Scientist: An arginine on one of the target's helices offers both a positive charge and a long stem to lean against. What does a nanobody need to bind there? The target is a response regulatory domain-containing protein from the Cyanobacteriota/Melainabacteria group.

Target sequence: MASILIIDDSAVQRVILRKILEKEGHDIIGDSSSGQDAIKLYKETKPDIVILDIVLYDANGIAILDELMNYDKQANVIMCSCTALRNVIAESIQLGAKGFMVKPVKSHLLLKTINKIMETNKSINESKNIS

Starting nanobody: QVQLQESGGGLVQAGGSLRLSCAASGTIDMIIYEGWYRQAPGKERELVASINGLGIIDYADSVKGRFTISRDNAKNTVYLQMNSLKPEDTAVYYCAVRPLRGGVLIPSELYWGQGTQVTVSS

Folding the sequences together gives this model.
Amino acid sequence: MASILIIDDSAVQRVILRKILEKEGHDIIGDSSSGQDAIKLYKETKPDIVILDIVLYDANGIAILDELMNYDKQANVIMCSCTALRNVIAESIQLGAKGFMVKPVKSHLLLKTINKIMETNKSINESKNIS
Amino acid sequence: QVQLQESGGGLVQAGGSLRLSCAASGTIDMIIYEGWYRQAPGKERELVASINGLGIIDYADSVKGRFTISRDNAKNTVYLQMNSLKPEDTAVYYCAVRPLRGGVLIPSELYWGQGTQVTVSS
Repeated sequence: MASILIIDDSAVQRVILRKILEKEGHDIIGDSSSGQDAIKLYKETKPDIVILDIVLYDANGIAILDELMNYDKQANVIMCSCTALRNVIAESIQLGAKGFMVKPVKSHLLLKTINKIMETNKSINESKNIS
Repeated sequence: QVQLQESGGGLVQAGGSLRLSCAASGTIDMIIYEGWYRQAPGKERELVASINGLGIIDYADSVKGRFTISRDNAKNTVYLQMNSLKPEDTAVYYCAVRPLRGGVLIPSELYWGQGTQVTVSS
């Protein structure tokens, strides 16, 4: 189970994501159509995962990713895009994204990605407990 | 499924050259990262050379000036030209890639080849 913040300016996409994730027991603790709201919502909701659209009406999702990673080095951001552009994918990884998905989102692949991220979080917590 | 086929390893005298190849096949939309790693007996696997999706190349300090990584995107193949080989270059060399598959990339998941032995005799 993960707490999830969705930033995507498509109402249809937000509904699709919510349906997939809630069916699997994940908690959508915030959603917004505004990239400019992303940092504020991240601070307020402290999500396990952010699902972030690359193209937003008011912002560049790559720039938002950079801001999130600068605010919280441990932020887990999954980028979503309508297109598979090599440079965009590579920049997302370079900035610290933990996943990248091309729309339309396939439910089993989204859920696999979330599970992988949550497994890594367990490993980090176990390392901290050893000190 | 992604399959990596490495080739070009073998035995060579110090000062010699080898060219490694790694061909990727299977269900791949594109490859975002290609890397060569090596593991000598009793040591941890280390990065030798890599190319990311922005075309940025990174080399381990121990191989700079001697090794050159390159890729052929049309063939999904990455190469490592190894010149001026030294006995300390002896290791199993592994190809690793980070693919976009089925519209998804998970950066923490590298796909590995089985490795090819490089032995440099003095």

Colleague: That arginine is R86, counting sequentially along each chain, with no antibody numbering scheme. The binder's CDR1 and CDR2 meet the helix from R86 to Q94, while CDR3 runs beside the target's strand at F100 to V102. All structures and outcomes here are computed, not measured.

Scientist: With the starting design as our template, take I32G with N52Y. The binder's I32 rests on the target's R86, I89 and A90, and N52 hydrogen-bonds to Q94. Is this mutant a stronger or weaker binder?

Colleague: Much weaker, by prediction, and it has no reliable pose. Glycine removes a hydrophobic contact, and tyrosine may be too long to replace the hydrogen bond. Either could be responsible.

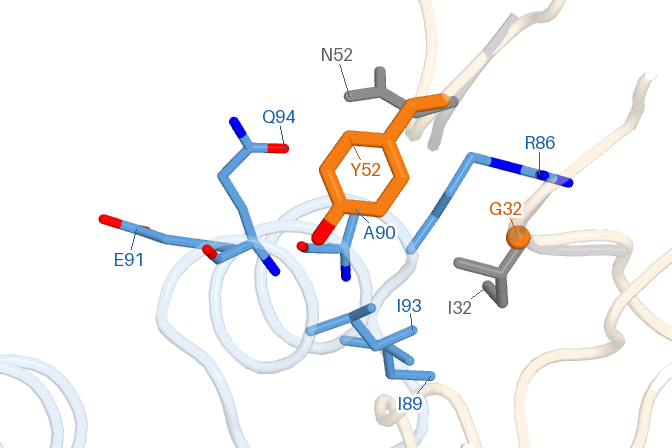
I32G and N52Y overlaid on the template's pose near target R86, I89, A90 and Q94, with old side chains gray, new ones orange and target residues blue. Only one of the repeated predictions is pictured each time, with dashes for its possible hydrogen bonds; the description keeps to bonds found in a majority of the models.

Scientist: The binder's G53 just grazes the target's R86, N87 and A90. Does G53H compromise recognition?

Colleague: Yes, predicted recognition suffers badly, and the binder no longer docks convincingly. There is probably no room for a ring so close to the helix.

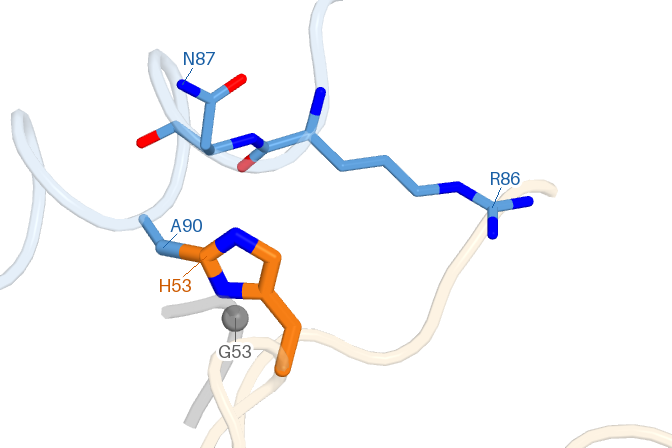
G53H beside target R86, N87 and A90.

Scientist: Next come L54M and L105V. L54 lies on the target's N87 and A90. L105 lies on I93 and makes a backbone hydrogen bond with the target's F100. Does this pair enhance binding?

Colleague: Yes, it enhances predicted binding and becomes the template. M54 extends its reach to the target's E91 and Q94, while V105 keeps the old contacts and adds I89. The binder's I106 also picks up K112 and K116, and P107 picks up G99. Flexible methionine may follow the helix surface better, though the edits' contributions can't be separated.

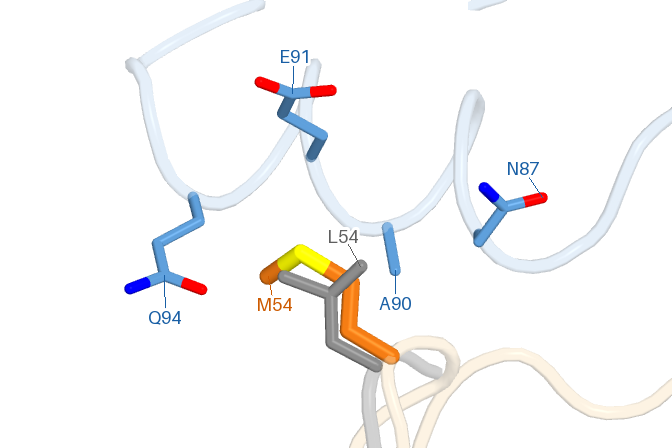
L54M beside target N87, A90, E91 and Q94.

Scientist: What about G53A with E109R? G53 skims the helix as before, and the binder's E109 forms a salt bridge with the target's K116. Stronger or weaker than the template?

Colleague: Far weaker in the prediction, with no dependable pose. Arginine would put a positive charge beside a lysine, and even alanine's methyl might crowd the helix.

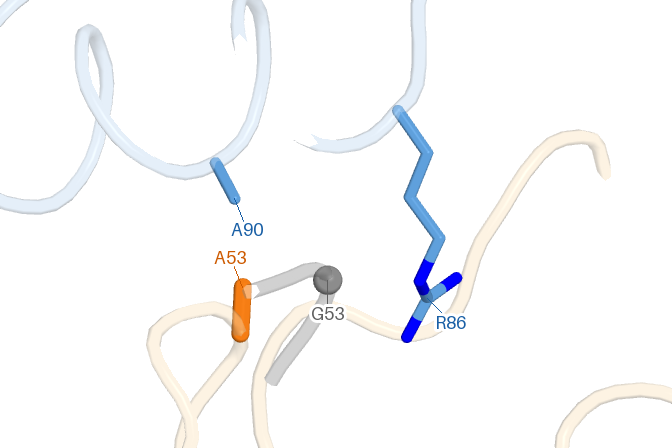
G53A beside target R86 and A90.

Scientist: The binder's I106 nestles against the target's K112, T113 and K116. Does I106V compromise recognition?

Colleague: Yes, predicted recognition is compromised. Valine loses K112 and only brushes T113 and K116. Lysine stems offer a greasy surface, and a side chain one carbon smaller apparently covers too little of it.

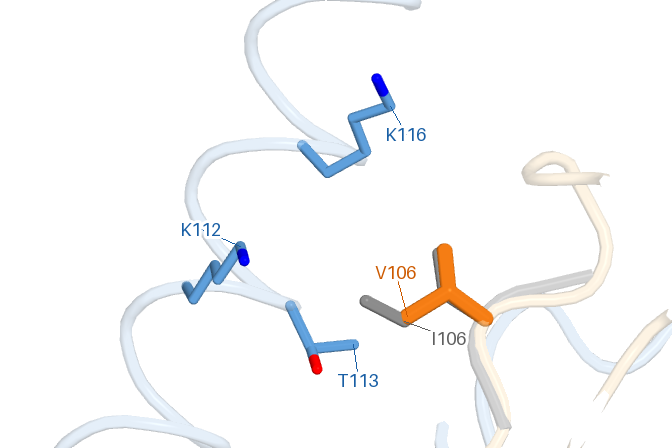
I106V beside target K112, T113 and K116.

Scientist: Take I106P with E109W, replacing that same isoleucine and the glutamate paired with the target's K116. Does this mutant enhance binding?

Colleague: No, it sharply reduces predicted binding, and its placement is uncertain. Proline has little reach and constrains the backbone, while tryptophan cannot form the salt bridge. Both changes plausibly hurt.

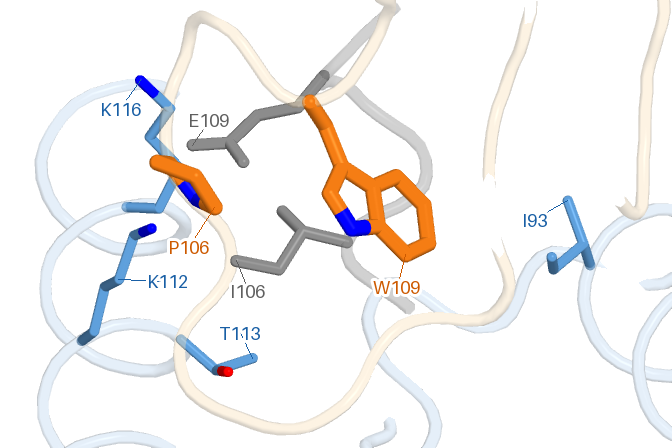
I106P and E109W overlaid on the template's pose near target I93, K112, T113 and K116.

Scientist: Now I32T with G103K. I32 sits on the target's R86, I89 and A90, and the binder's G103 shares a backbone hydrogen bond with the target's V102. Stronger or weaker?

Colleague: It is predicted to be much weaker. The smaller, polar T32 holds only I89. The new lysine keeps the backbone bond and leans on V102, but the binder's R101 now approaches the target's K112, and P107 loses G99. Reduced helix coverage and charge repulsion could both contribute.

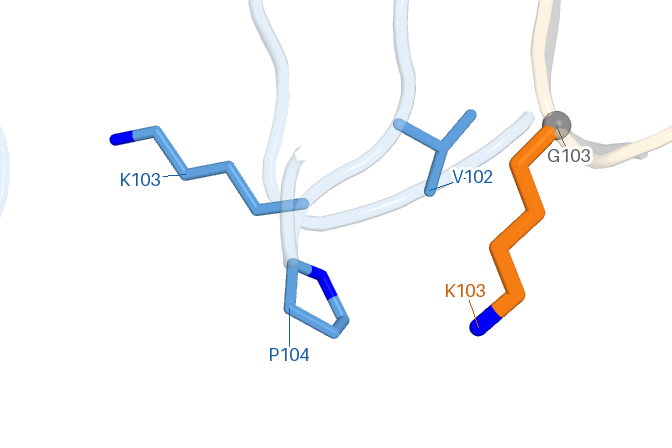
G103K beside target V102, K103 and P104.

Scientist: Consider G102D with V105F. The binder's G102 lightly touches the target's K106 and L109, while V105 contacts I89 and I93 and bonds to the F100 backbone. Is recognition compromised?

Colleague: Yes, the prediction is worse. D102 remains at the fringe, with no salt bridge to the target's K106, and F105 keeps valine's contacts. However, the binder's I106 loses K112 and P107 loses G99, suggesting that one or both edits shift the loop.

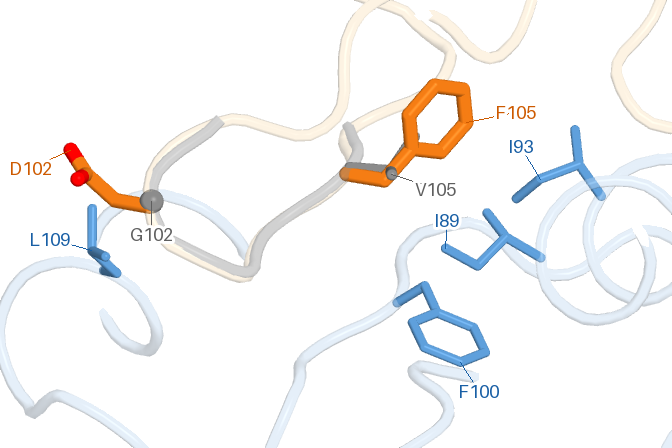
V105F and G102D near target I89, I93, F100 and L109.

Scientist: Suppose V105F, at that same spot, comes with I56R. The binder's I56 hardly reaches the target's Q94. Does that enhance binding?

Colleague: No, predicted binding falls steeply. R56 finds no lasting partner, and F105 again keeps the local contacts. Elsewhere, the binder's I32 loses A90, M54 loses N87 and P107 loses G99, while R101 nears the target's K112. The ring might be nudging the binder out of position, but arginine's part is unknown.

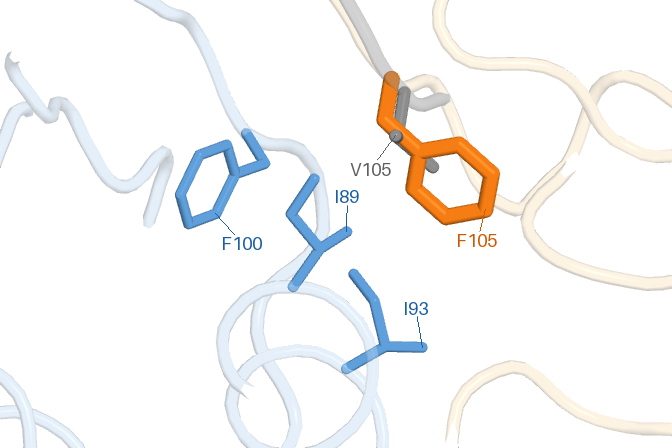
V105F beside target I89, I93 and F100.

Scientist: How about L100E with G103E? The binder's L100 rests on the target's I89, and G103 bonds to the V102 backbone. Stronger or weaker?

Colleague: Far weaker, according to the prediction, with no settled pose. Burying a carboxylate against isoleucine would be costly, and the other glutamate may disturb the pairing with the strand.

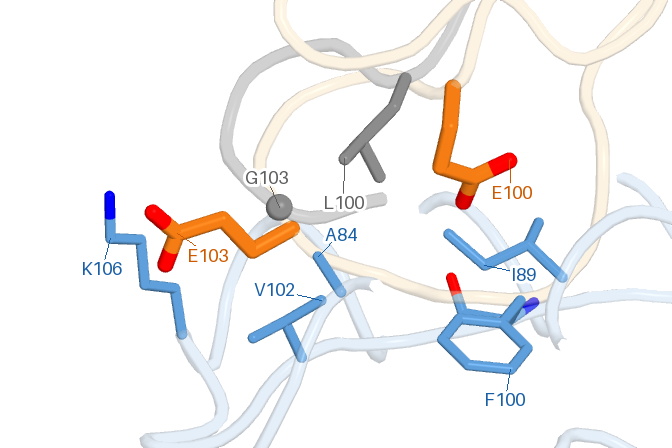
L100E and G103E overlaid on the template's pose near target A84, I89, F100, V102 and K106.

Scientist: The binder's P107 lies against the target's I93, K98 and G99. Does P107A compromise recognition?

Colleague: No, predicted recognition improves, and this mutant becomes the template. A107 gives up G99 but keeps I93 and K98, and it adds a backbone hydrogen bond to K98. The binder's V105 also settles against F100. Alanine has the backbone NH that proline lacks, which likely lets CDR3 extend its pairing along the target.

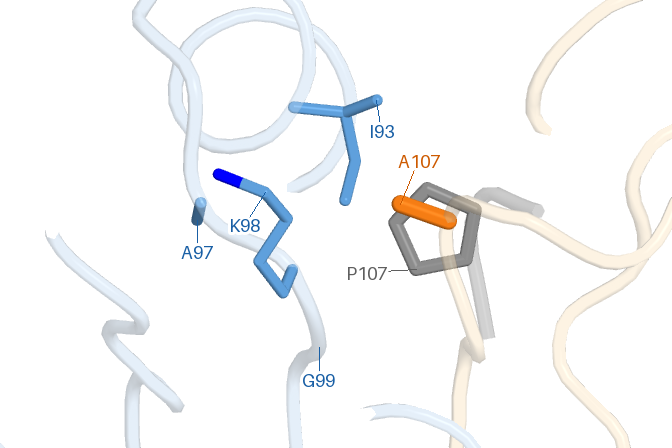
P107A beside target I93, A97, K98 and G99.

Scientist: Next is R98W with G103W. The binder's R98 leans on the target's I93, and G103 has its backbone bond to V102. Does this enhance binding?

Colleague: No, it greatly reduces predicted binding, and no trustworthy pose emerges. Two bulky rings may be more than this loop can fit against the target, though one alone might do the damage.

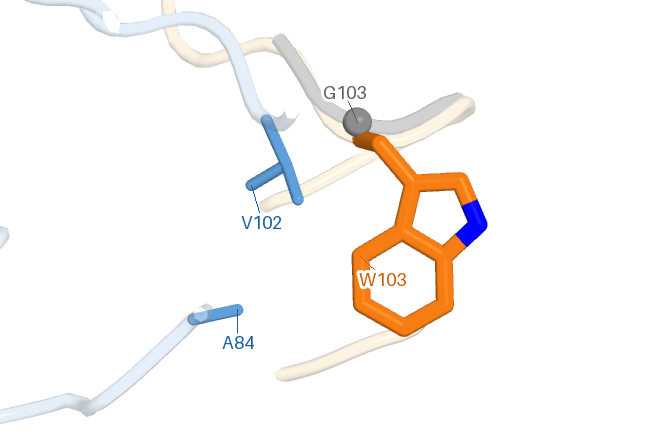
G103W beside target A84 and V102.

Scientist: Take E34Y with V105L. The binder's E34 has no consistent target contact. V105 touches the target's I89, I93 and F100 and bonds to the F100 backbone. Stronger or weaker?

Colleague: Stronger, as predicted, so both edits enter the template. Y34 also stays off the target, and L105 retains only I93 and the backbone bond. In the binder's framework, N73 now meets the target's R86, and R71 no longer holds a like charge near it. That relief may help, but the contacts at the edited positions don't explain the gain.

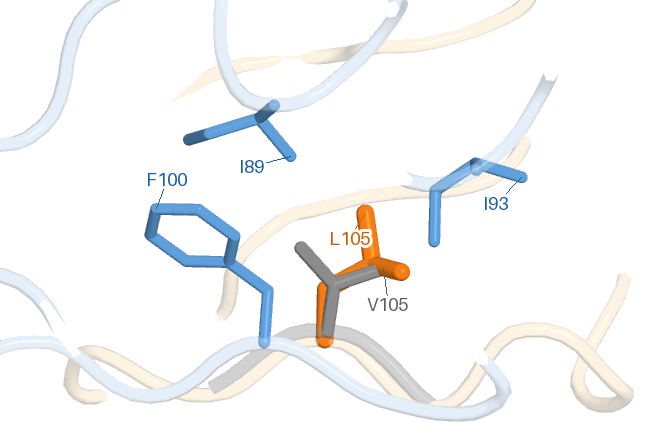
V105L beside target I89, I93 and F100.

Scientist: What of L105Y with I106Q? L105 holds the target's I93 and the F100 backbone, while I106 covers K112, T113 and K116. Is recognition compromised?

Colleague: Yes, severely in the prediction, which cannot place the binder with confidence. Two neighboring aliphatic side chains give way to a large ring and a polar amide, probably spoiling the loop's hydrophobic fit.

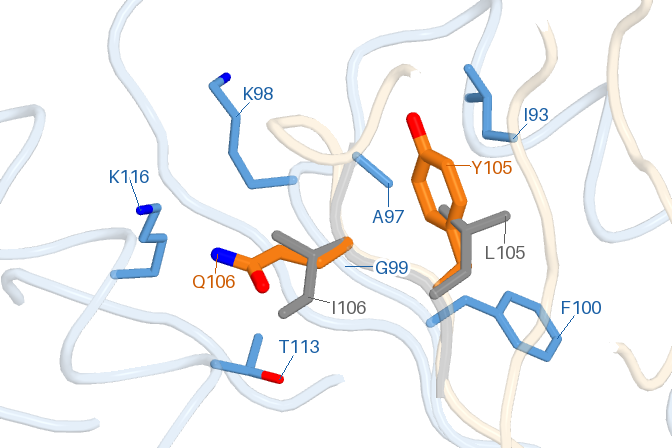
L105Y and I106Q near target I93, K98, F100, T113 and K116.

Scientist: The binder's I31 hydrogen-bonds to the target's R86 through its backbone. Does I31V enhance binding?

Colleague: No, predicted binding is essentially unaltered, and the template keeps isoleucine. Valine makes the same bond, as you might expect when the backbone supplies it. A salt bridge appears between the binder's E109 and the target's K112, without evident benefit.

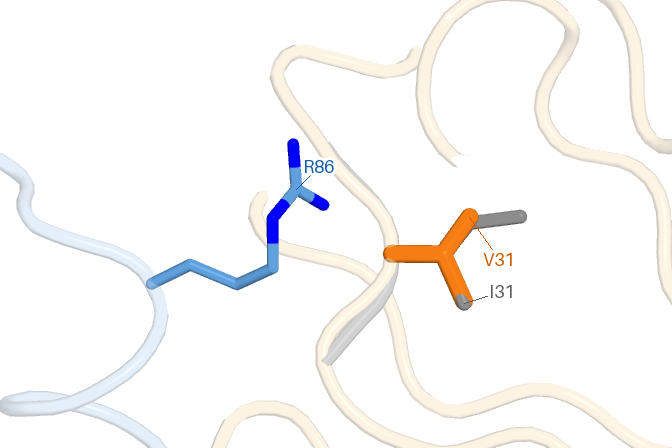
I31V beside target R86.

Scientist: And G102T, where the binder's glycine grazes the target's K106 and L109? Stronger or weaker?

Colleague: Much weaker by prediction, with no credible pose. Such slight contacts don't account for that. The loop may need a backbone shape that is easy for glycine, possible for the earlier aspartate and awkward for branched threonine.

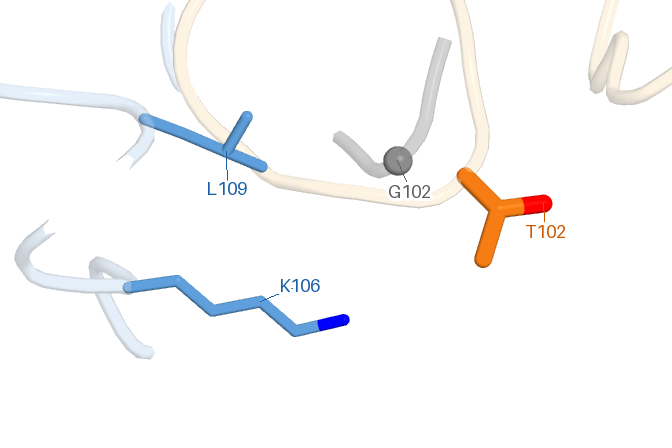
G102T overlaid on the template's pose near target K106 and L109.

Scientist: Does G103I, at the glycine bonded to the target's V102 backbone, compromise recognition?

Colleague: Yes, predicted recognition drops sharply and the pose becomes unreliable. This edit stands alone, so the position itself matters. Every mutant replacing this glycine fares far worse, even the lysine one that keeps the bond, suggesting that the loop needs glycine's flexibility or small size.

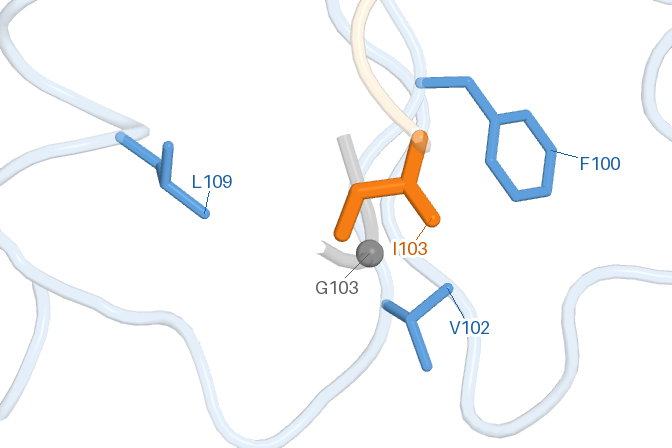
G103I beside target F100, V102 and L109.

Scientist: Which design comes out best overall?

Colleague: The one carrying E34Y, L54M and P107A, with position 105 back at its original leucine. Its predicted binding is far better than the starting design's, and its interface is modelled with confidence.

Final sequence: QVQLQESGGGLVQAGGSLRLSCAASGTIDMIIYYGWYRQAPGKERELVASINGMGIIDYADSVKGRFTISRDNAKNTVYLQMNSLKPEDTAVYYCAVRPLRGGVLIASELYWGQGTQVTVSS

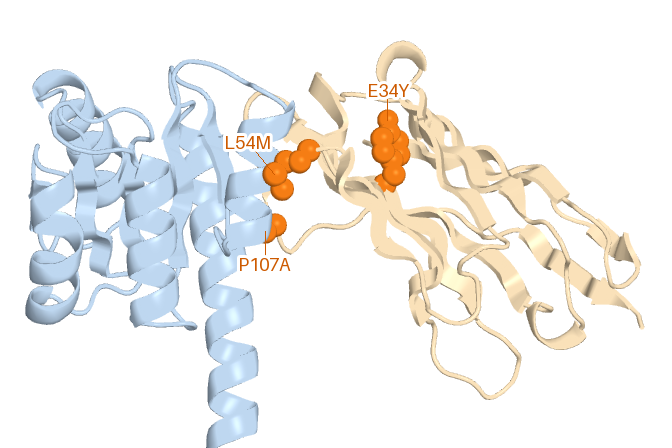
The final complex, with the target pale blue, the binder pale orange and side chains that differ from the start as orange spheres.

Scientist: So what does this target want from a binder?

Colleague: The predictions favor a CDR3 that pairs backbone to backbone with the target: binder G103 with V102, L105 with F100, and A107 with K98. Position 107 does better with alanine's free NH than with proline. Around that pairing, they favor aliphatic side chains: binder L100 on I89, V104 on M101 and L109, leucine or valine at 105 on I93, and a full-sized isoleucine at 106 across K112, T113 and K116.

On the R86 helix, the preferred design has the binder's M30, I32 and M54 supplying hydrophobic contact, while position 31 bonds through its backbone and accepts isoleucine or valine. Single edits argue for keeping the binder's glycines at 53, 102 and 103. With less certainty, since the evidence comes from paired edits, the predictions advise against aromatic rings at 105, polar residues at 32, 100 or 106, and giving up the binder's acidic E109 near the target's lysines.